# Reading a nanobody interface on an IS701-like transposase domain

## How the starting nanobody sits

The target is the IS701-like DDE domain-containing transposase protein from Actinomycetes, possibly shown here as a single domain.

Target sequence: MSQKSDRQQAREAVAAYHEAELAELVAHVAEAIDRFRSDELKVFGVDEVLFQYSRAAKELWKFCNVGNVQVTAGQLHGAPPIDWWERGTPRRTRRPVEEVPTSELE

The binder is a nanobody, a single-domain antibody fragment with three variable loops, CDR1 to CDR3. Residues are numbered sequentially along each chain.

Starting nanobody: EVQLVESGGGLVQPGGSLRLSCTASGMSVRFADAGWYRQAPGNQRELAATIKKDGSTEYADSVKGRFTISRDKNTVYLQMNSLKPEDTAVYYCHLSRRLLIDIYVDYWGQGTQVTVSS

Predicted structure:
């Protein structure tokens, strides 16, 4: 007979999941920093990766902390895995610029 | 730091089977494109099999029906059946993971020798 409630077990499972998935997101940031140090990624590329990390981490946090923890824990068992890094991809919502645009060089 | 380690190569008689494994450290292979490439002496490295992020697979014509690529959380597998002397090569594991929309990072293993000989 379990000495833990089903809700406590669900909280522990979701907390472990959250930490593991966050480590995967941090690994993307680490890759970007390594490439920046080796001149394979420029500083605006790093900034873009940090922005994607921020959005991905927010979506992961909402999944783990918003709603019923027992429902969330059930999804970890039965659902296809979620690619949280992909969830941080910027939306293509940029409207066309209406003034007379000029391409800049440099 | 991501490292790919291949294992399962060796010497086998024609018609035999081998199972190659590629274990990724420092990343999960769940959301990467993965593949096995091979290089025989004097030849260019060529694709043998791929498994994409969405699970779809592709095979070189020379191995279709004999090789099967698969994966779990941390490991990519190549099951090689009905092996022929022409399959003798160094087999390399490859992963490709998206960093940004237009930027992919490629990882390669050191290779594992497969020799098919009487």
């Amino acid at each position: 007979m379990s000495q833990k409630s089903d809700r406590q077990q669900a909280r522990e499972a979701v907390a472990a999941y959250h930490e593991a998935e966050l480590a995967e997101l941090v690994a993307h940031v680490a890759e970007a920093i390594d490439r920046f140090r080796s001149d394979e990624l420029k500083v605006f590329g790093v900034d873009e990766v940090l922005f994607q990390y921020s959005r991905a981490a927010k979506e992961l946090w909402k999944f783990c902390n918003v709603g019923n923890v027992q429902v969330t824990a059930g999804q970890l068992h039965g659902a296809p895995p979620i690619d949280w890094w992909e969830r941080g991809t910027p939306r293509r919502t940029r409207r066309p610029v209406e003034e007379v645009p000029t391409s800049e060089l440099e | 730091e991501v490292q790919l380690v291949e294992s399962g190569g060796g010497l086998v008689q024609p018609g035999g089977s081998l199972r190659l494994s590629c274990t990724a450290s420092g990343m999960s292979v769940r959301f990467a494109d993965a593949g096995w490439y091979r290089q025989a002496p004097g030849n260019q490295r060529e694709l043998a099999a791929t498994i994409k992020k969405d699970g779809s697979t592709e095979y070189a014509d020379s191995v279709k029906g004999r090789f099967t690529i698969s994966r779990d959380k941390n490991t990519v597998y190549l099951q090689m059946n009905s092996l022929k002397p022409e399959d003798t090569a160094v087999y390399y594991c490859h992963l490709s993971r998206r960093l940004l929309i237009d930027i992919y990072v490629d990882y390669w293993g050191q290779g594992t020798q497969v020799t098919v000989s009487s």

Everything below, structures and outcomes alike, is computed: a model's judgement of the interface, not a laboratory measurement.

The starting design lies across target helices and the loop around Pro81 to Asp83. In CDR1, binder Arg30 forms a salt bridge with target Glu21, and Phe31 covers Pro81, Ile82 and Asp83. In CDR2, Lys53 pairs with the acids Asp83 and Glu86. CDR3 supplies the rest: Arg97 and Leu99 rest against His28, Leu99 and Leu100 reach Val49, Arg98 pairs with Glu86, Val105 lies against Glu31 and Arg35, and Tyr107 hydrogen-bonds to Glu31.

Each candidate is compared with the parent sequence, the best design so far, and replaces it only if predicted to bind better.

## The CDR1 aromatic and the charged rim

If R30F and F31L are introduced into the binder, binding to the target is predicted to weaken, so the parent sequence stays. Arg30 had paired with target Glu21, and Phe31 had covered Pro81, Ile82 and Asp83. The model finds no reliable placement for the new side chains. A likely cost is charge: phenylalanine cannot replace arginine's salt bridge.

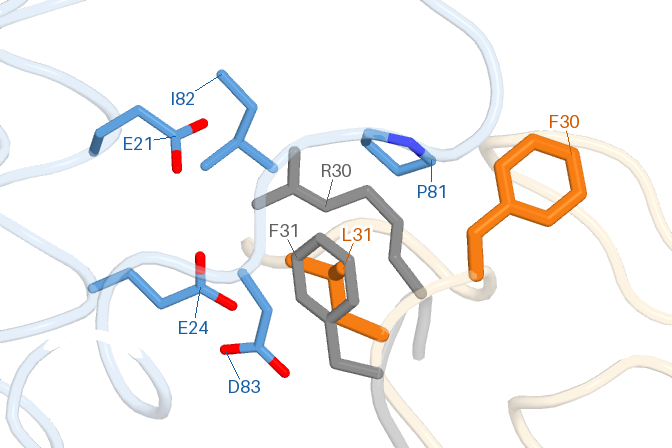
Close-up of R30F and F31L with target residues Glu21, Glu24, Pro81, Ile82 and Asp83; old side chains are gray, new ones orange and target residues blue. These views use one predicted model apiece and draw its polar contacts as dashes; a bond that most other predictions lack is treated as absent in the text.

With F31Y and L100Q in place, predicted binding falls, and neither mutation is kept. Phe31 covers the Pro81 loop, while Leu100 sits against target Glu48 and Val49. The new contacts are not resolved with confidence. Both mutations add polarity where the parent sequence offers nonpolar surface, which may be the problem.

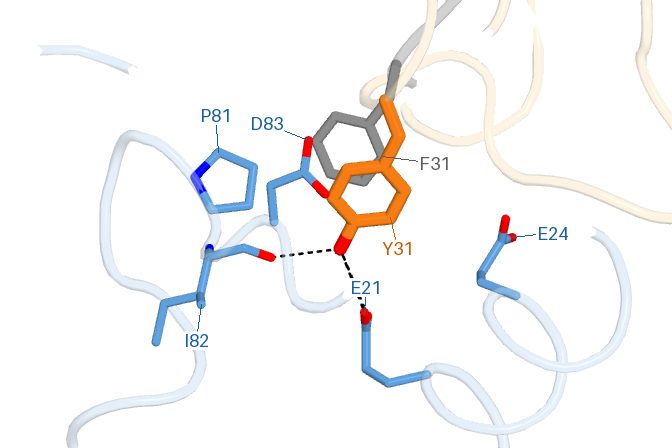
Close-up of F31Y with target residues Glu21, Glu24, Pro81, Ile82 and Asp83.

Per the model, binding after M27F and R97W, relative to the parent sequence, moves sharply downward; the candidate is dropped. Met27 had no steady contact to lose, whereas Arg97 lay against target His28. The variant's pose is too uncertain to read. Losing arginine's positive charge near an acid-rich surface may contribute.

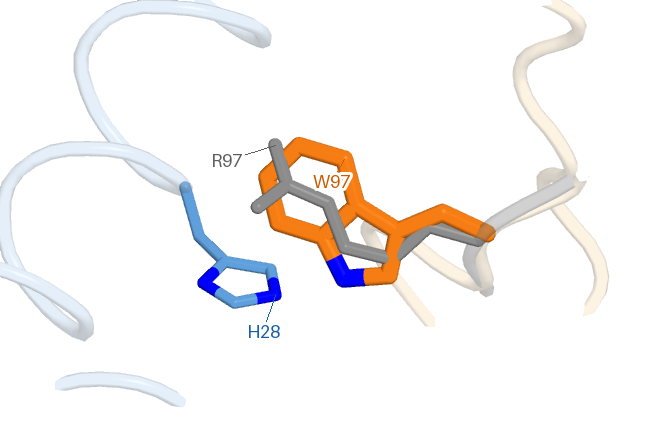
Close-up of R97W, with the variant laid onto the parent's pose, beside target residue His28.

What happens to predicted binding with K53Y and L100M is that it goes down a long way, and the parent sequence remains. Lys53 had bridged target Asp83 and Glu86; Leu100 had rested on Glu48 and Val49. No trustworthy new pose emerges. Tyrosine lacks the positive charge that suits those two acids, a plausible reason for the drop.

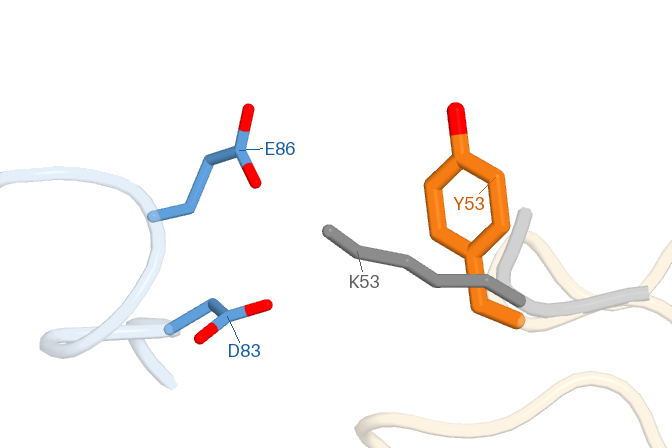
Close-up of K53Y, with the variant laid onto the parent's pose, beside target residues Asp83 and Glu86.

## The later part of CDR3 against the helices

The candidate carrying I103L and Y107F is annotated, by prediction, as affinity-enhancing, and both mutations are carried forward. Ile103 only grazed target Leu41; Leu103 now rests firmly against it. Tyr107's hydrogen bond to Glu31 gives way to Phe107 lying against the same residue. The pose shifts, and Leu99 loses Val49. The added nonpolar contact at Leu41 may help, though the two mutations cannot be separated.

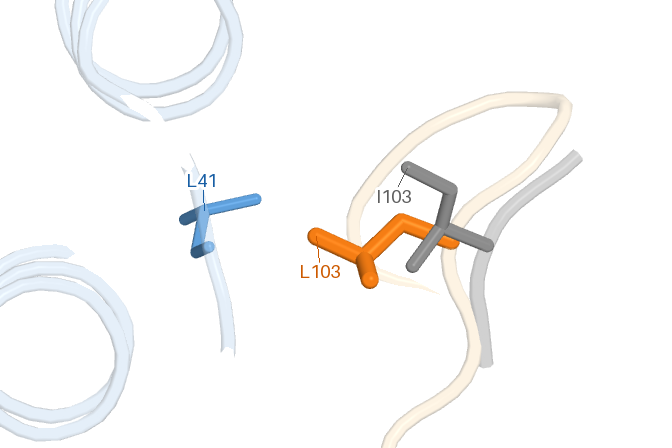
Close-up of I103L, with the old binder laid onto the new pose, beside target residue Leu41.

The L100T and I101F candidate looks, computationally, like a worse binder than the parent sequence, so it is set aside. Thr100 keeps Glu48 but trades Val49 for Gly45. Residue 101 exchanges a glancing touch on Thr93 for a backbone hydrogen bond to Glu48. As the pose shifts, Leu99 leaves His28 for Glu31 and Val49, and Arg97 loses its salt bridge with Asp83. That lost charge pairing may outweigh the gains.

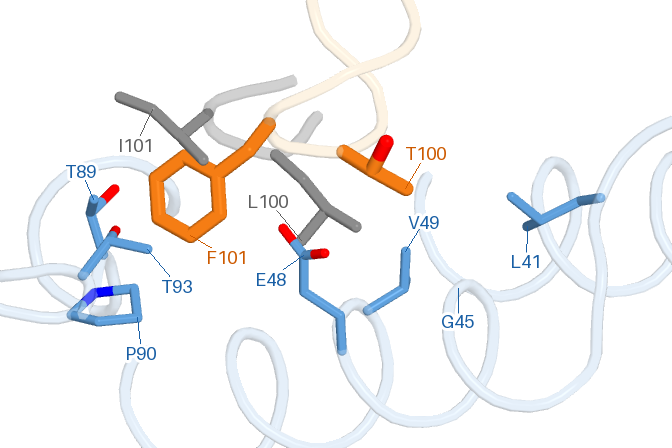
Close-up of L100T and I101F with target residues Leu41, Gly45, Glu48, Val49, Thr89, Pro90 and Thr93.

If L99N and Y104L are introduced into the binder, binding to the target is expected to weaken greatly; the parent sequence holds. Leu99 lies against target His28 while its backbone hydrogen-bonds to Trp85. Tyr104 has no steady contact. The replacement pose is unclear, but small, polar asparagine is a poor substitute for leucine's nonpolar surface.

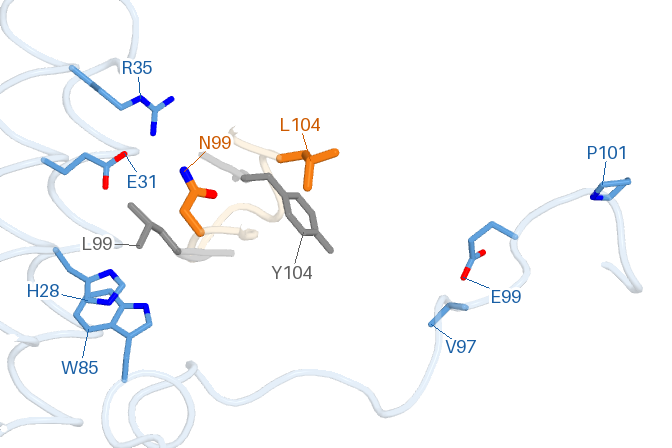
Close-up of L99N and Y104L with target residues His28, Glu31, Arg35, Trp85, Val97, Glu99 and Pro101.

With F31I and K53Y in place, predicted binding falls steeply, and both are discarded. Phe31 still covers Pro81, Ile82 and Asp83 in the parent sequence, and Lys53 pairs with Asp83. The model cannot place the variant confidently. Losing lysine's charge opposite an acid is again a plausible cost, but isoleucine also removes an aromatic ring.

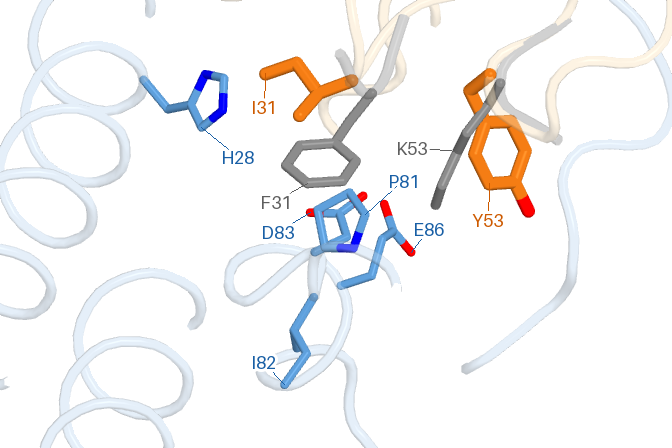
Close-up of F31I and K53Y, with the variant laid onto the parent's pose, beside target residues His28, Pro81, Ile82, Asp83 and Glu86.

## The start of CDR1 and the middle of CDR3

Per the model, binding after G26I and L99F, relative to the parent sequence, moves strongly upward, and both mutations are carried forward. Ile26 settles against target Ala27, which Gly26 only brushed. Phe99 keeps His28 and the backbone hydrogen bond to Trp85, and adds Glu31. The pose shifts: Met27 now meets Ala27 and His28, and Ser28 hydrogen-bonds to Glu24. Larger nonpolar side chains probably help fill this surface, though the mutations' shares are unknown.

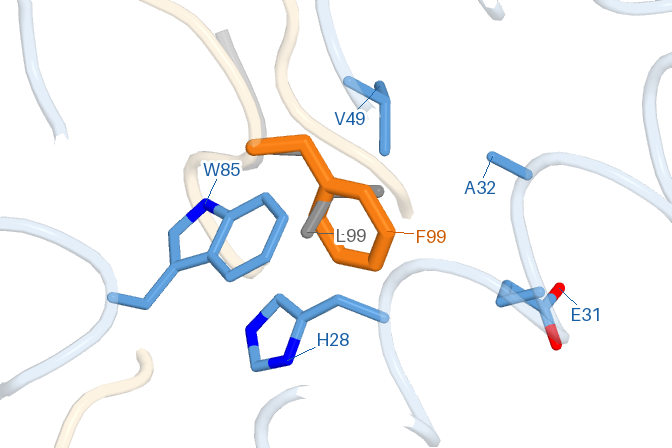
Close-up of L99F with target residues His28, Glu31, Ala32, Val49 and Trp85.

What happens to predicted binding with I101Y and V105L is that it goes down substantially; neither is retained. Tyr101 swaps target Thr89 for Glu48, while Leu105 keeps Arg35 and adds Glu31. Phe99 also gains Ala32 and Val49. Against this, Arg97 loses Trp85, Leu100 loses Gln52, and Asp106 loses its backbone hydrogen bond to Arg35. The contacts are mixed and do not clearly explain so large a fall.

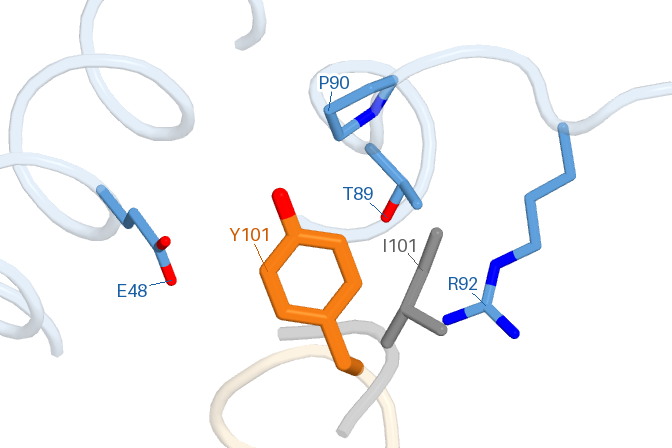
Close-up of I101Y with target residues Glu48, Thr89, Pro90 and Arg92.

The candidate carrying F99L and L100G is annotated, by prediction, as strongly affinity-lowering, and the parent sequence stays. Leu99 retains His28, Glu31 and the backbone bond to Trp85, even adding Ala32. Gly100, however, only skims Glu48 and Gln52 and no longer reaches Val49. Arg98 and Ile101 gain hydrogen bonds, while Arg97 loses Trp85. Glycine has no side chain to cover the surface leucine had filled, a likely part of the loss.

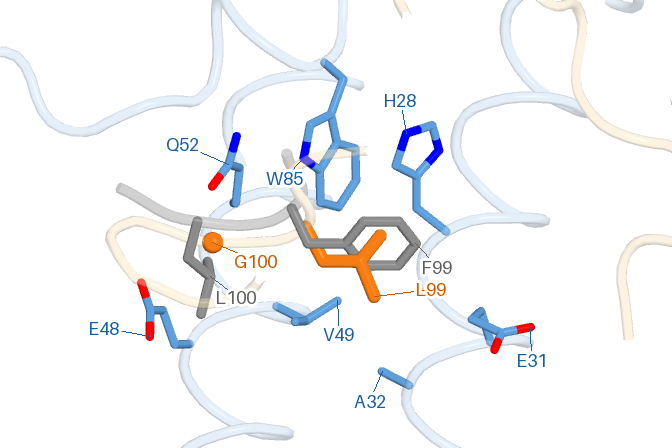
Close-up of F99L and L100G with target residues His28, Glu31, Ala32, Glu48, Val49, Gln52 and Trp85.

The I101P and D102N candidate looks, in the model's view, like a better binder than the parent sequence, so both mutations are carried forward. Pro101 touches target Thr89 just as Ile101 did, and residue 102 has no steady contact before or after. The contacts therefore do not explain the gain, nor show which mutation matters.

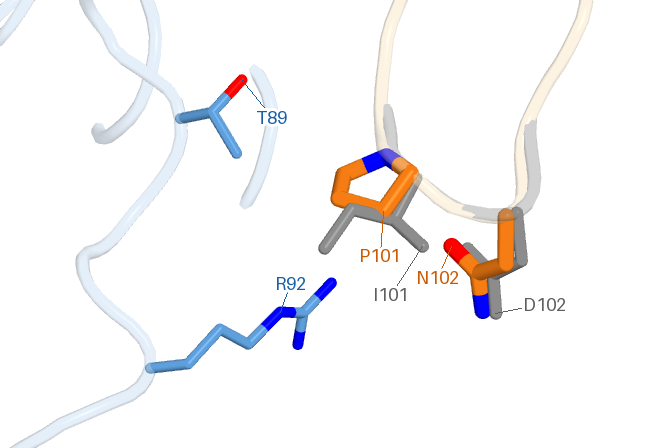
Close-up of I101P and D102N with target residues Thr89 and Arg92.

## The acidic surface and the flanks of CDR3

If S28D and R97I are introduced into the binder, binding to the target is predicted to weaken severely, and both are rejected. Ser28 hydrogen-bonds to target Glu24; Arg97 pairs with Asp83, hydrogen-bonds to His28 and lies against Trp85. No dependable new pose is available. Both changes make the binder's charge less favorable beside target acids, which plausibly hurts.

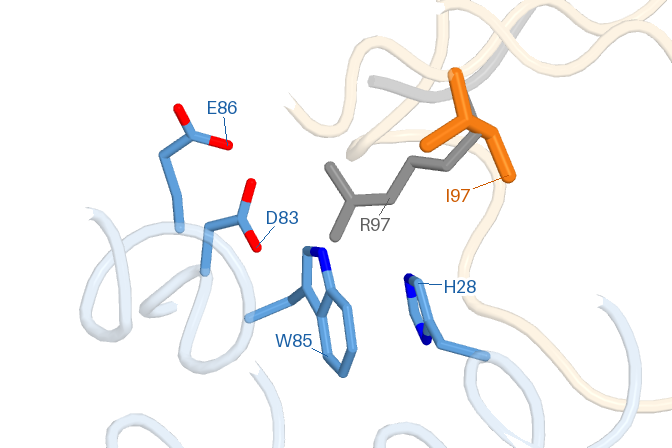
Close-up of R97I, with the variant laid onto the parent's pose, beside target residues His28, Asp83, Trp85 and Glu86.

With F31N and R98K in place, predicted binding falls, leaving the parent sequence unchanged. Asn31 gains a hydrogen bond to target Glu24 but keeps only Asp83 of the loop Phe31 covered. Lys98 forms a salt bridge with Glu86, which Arg98 merely approached. The pose shifts, and hydrogen bonds from Glu1, Val2 and Ser28 disappear. Losing phenylalanine's nonpolar cover over Pro81 and Ile82 may outweigh the new polar contacts.

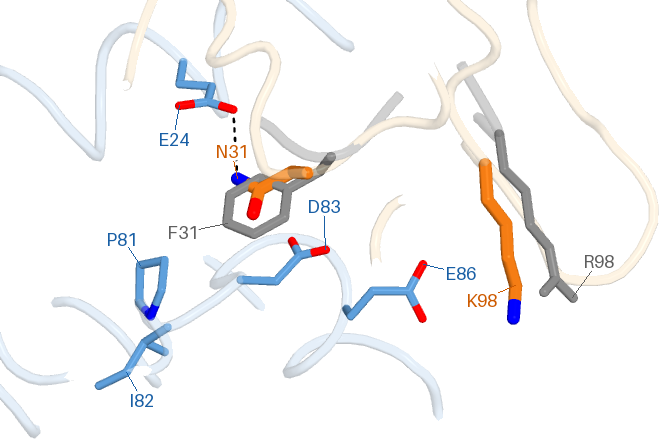
Close-up of F31N and R98K with target residues Glu24, Pro81, Ile82, Asp83 and Glu86.

Per the model, binding after F99L and F107Y, relative to the parent sequence, moves far downward; both are declined. Leu99 keeps target His28 and the backbone bond to Trp85, but trades Glu31 for Ala32 and Val49. Tyr107 still lies against Glu31 and adds a hydrogen bond. Elsewhere, Val2, Arg97 and Leu100 each lose a contact. The smaller, non-aromatic residue at 99 may be costly, but the pair leaves this unproven.

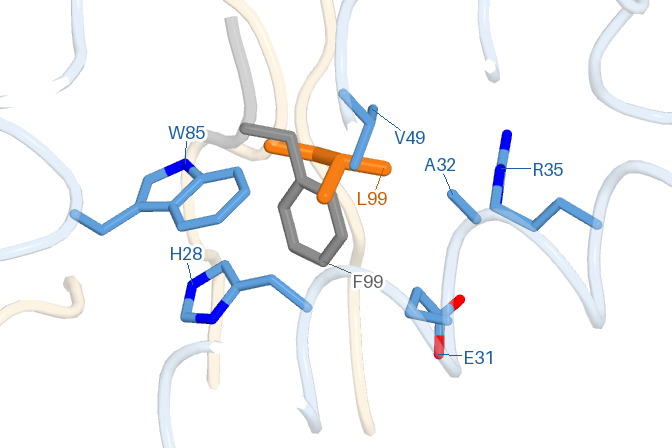
Close-up of F99L with target residues His28, Glu31, Ala32, Arg35, Val49 and Trp85.

What happens to predicted binding with K53Y and V105Y is that it goes down markedly, so the parent sequence is kept. Lys53 had paired with target Asp83, and Val105 had rested against Arg35. The new arrangement cannot be read reliably. Loss of lysine's positive charge is a reasonable suspect; the effect of tyrosine at 105 remains unresolved.

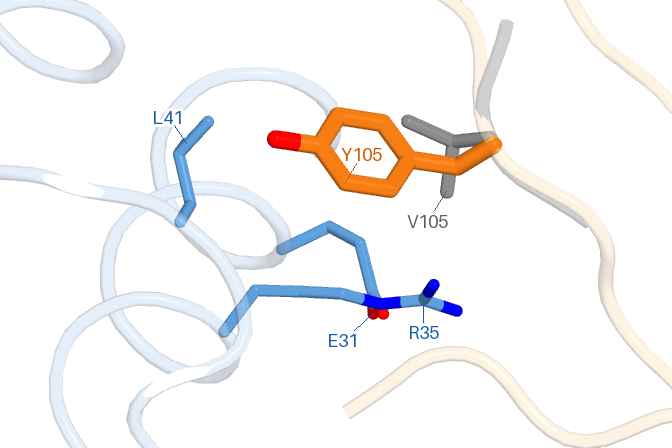
Close-up of V105Y, with the variant laid onto the parent's pose, beside target residues Glu31, Arg35 and Leu41.

## The assembled interface

The overall best design combines G26I, L99F, I101P, D102N, I103L and Y107F, and is predicted to bind far better than the starting nanobody.

Final nanobody: EVQLVESGGGLVQPGGSLRLSCTASIMSVRFADAGWYRQAPGNQRELAATIKKDGSTEYADSVKGRFTISRDKNTVYLQMNSLKPEDTAVYYCHLSRRFLPNLYVDFWGQGTQVTVSS

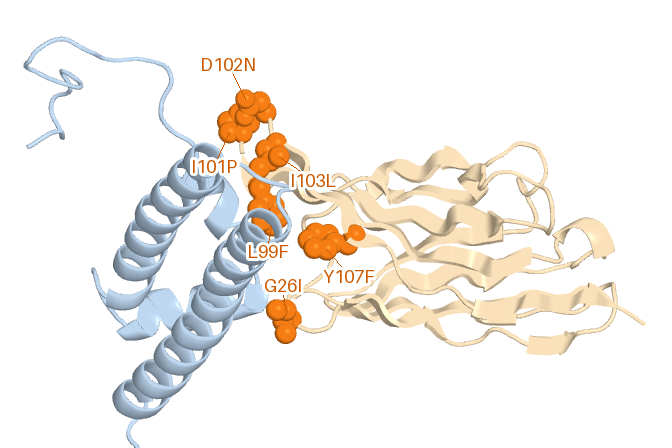
The whole final complex, with the target pale blue, the binder pale orange and the side chains that differ from the start shown as orange spheres.

## What this target wants from a binder

The predictions favor a nonpolar center framed by positive charge. At binder position 99, they favor large, aromatic phenylalanine against target His28 and Glu31; asparagine and returns to leucine accompany large losses. At 100, leucine is the safest choice beside Glu48 and Val49: glutamine, methionine, threonine and glycine all appear in weaker candidates. Phenylalanine at 31 suits the Pro81 to Asp83 loop better than any replacement tried, again always in pairs.

Around this center, the target's acids favor keeping Arg30 near Glu21, and Lys53 and Arg97 near Asp83. Avoid trading these charges for neutral side chains, or adding negative charge at 28 beside Glu24. Valine at 105 is also best left alone, though why is unclear.

Isoleucine at 26, leucine at 103 and phenylalanine at 107 are favored within their combinations, as are proline at 101 and asparagine at 102, whose benefit the contacts do not explain. Because every candidate changes two residues, these preferences are guides to test one mutation at a time, not settled rules.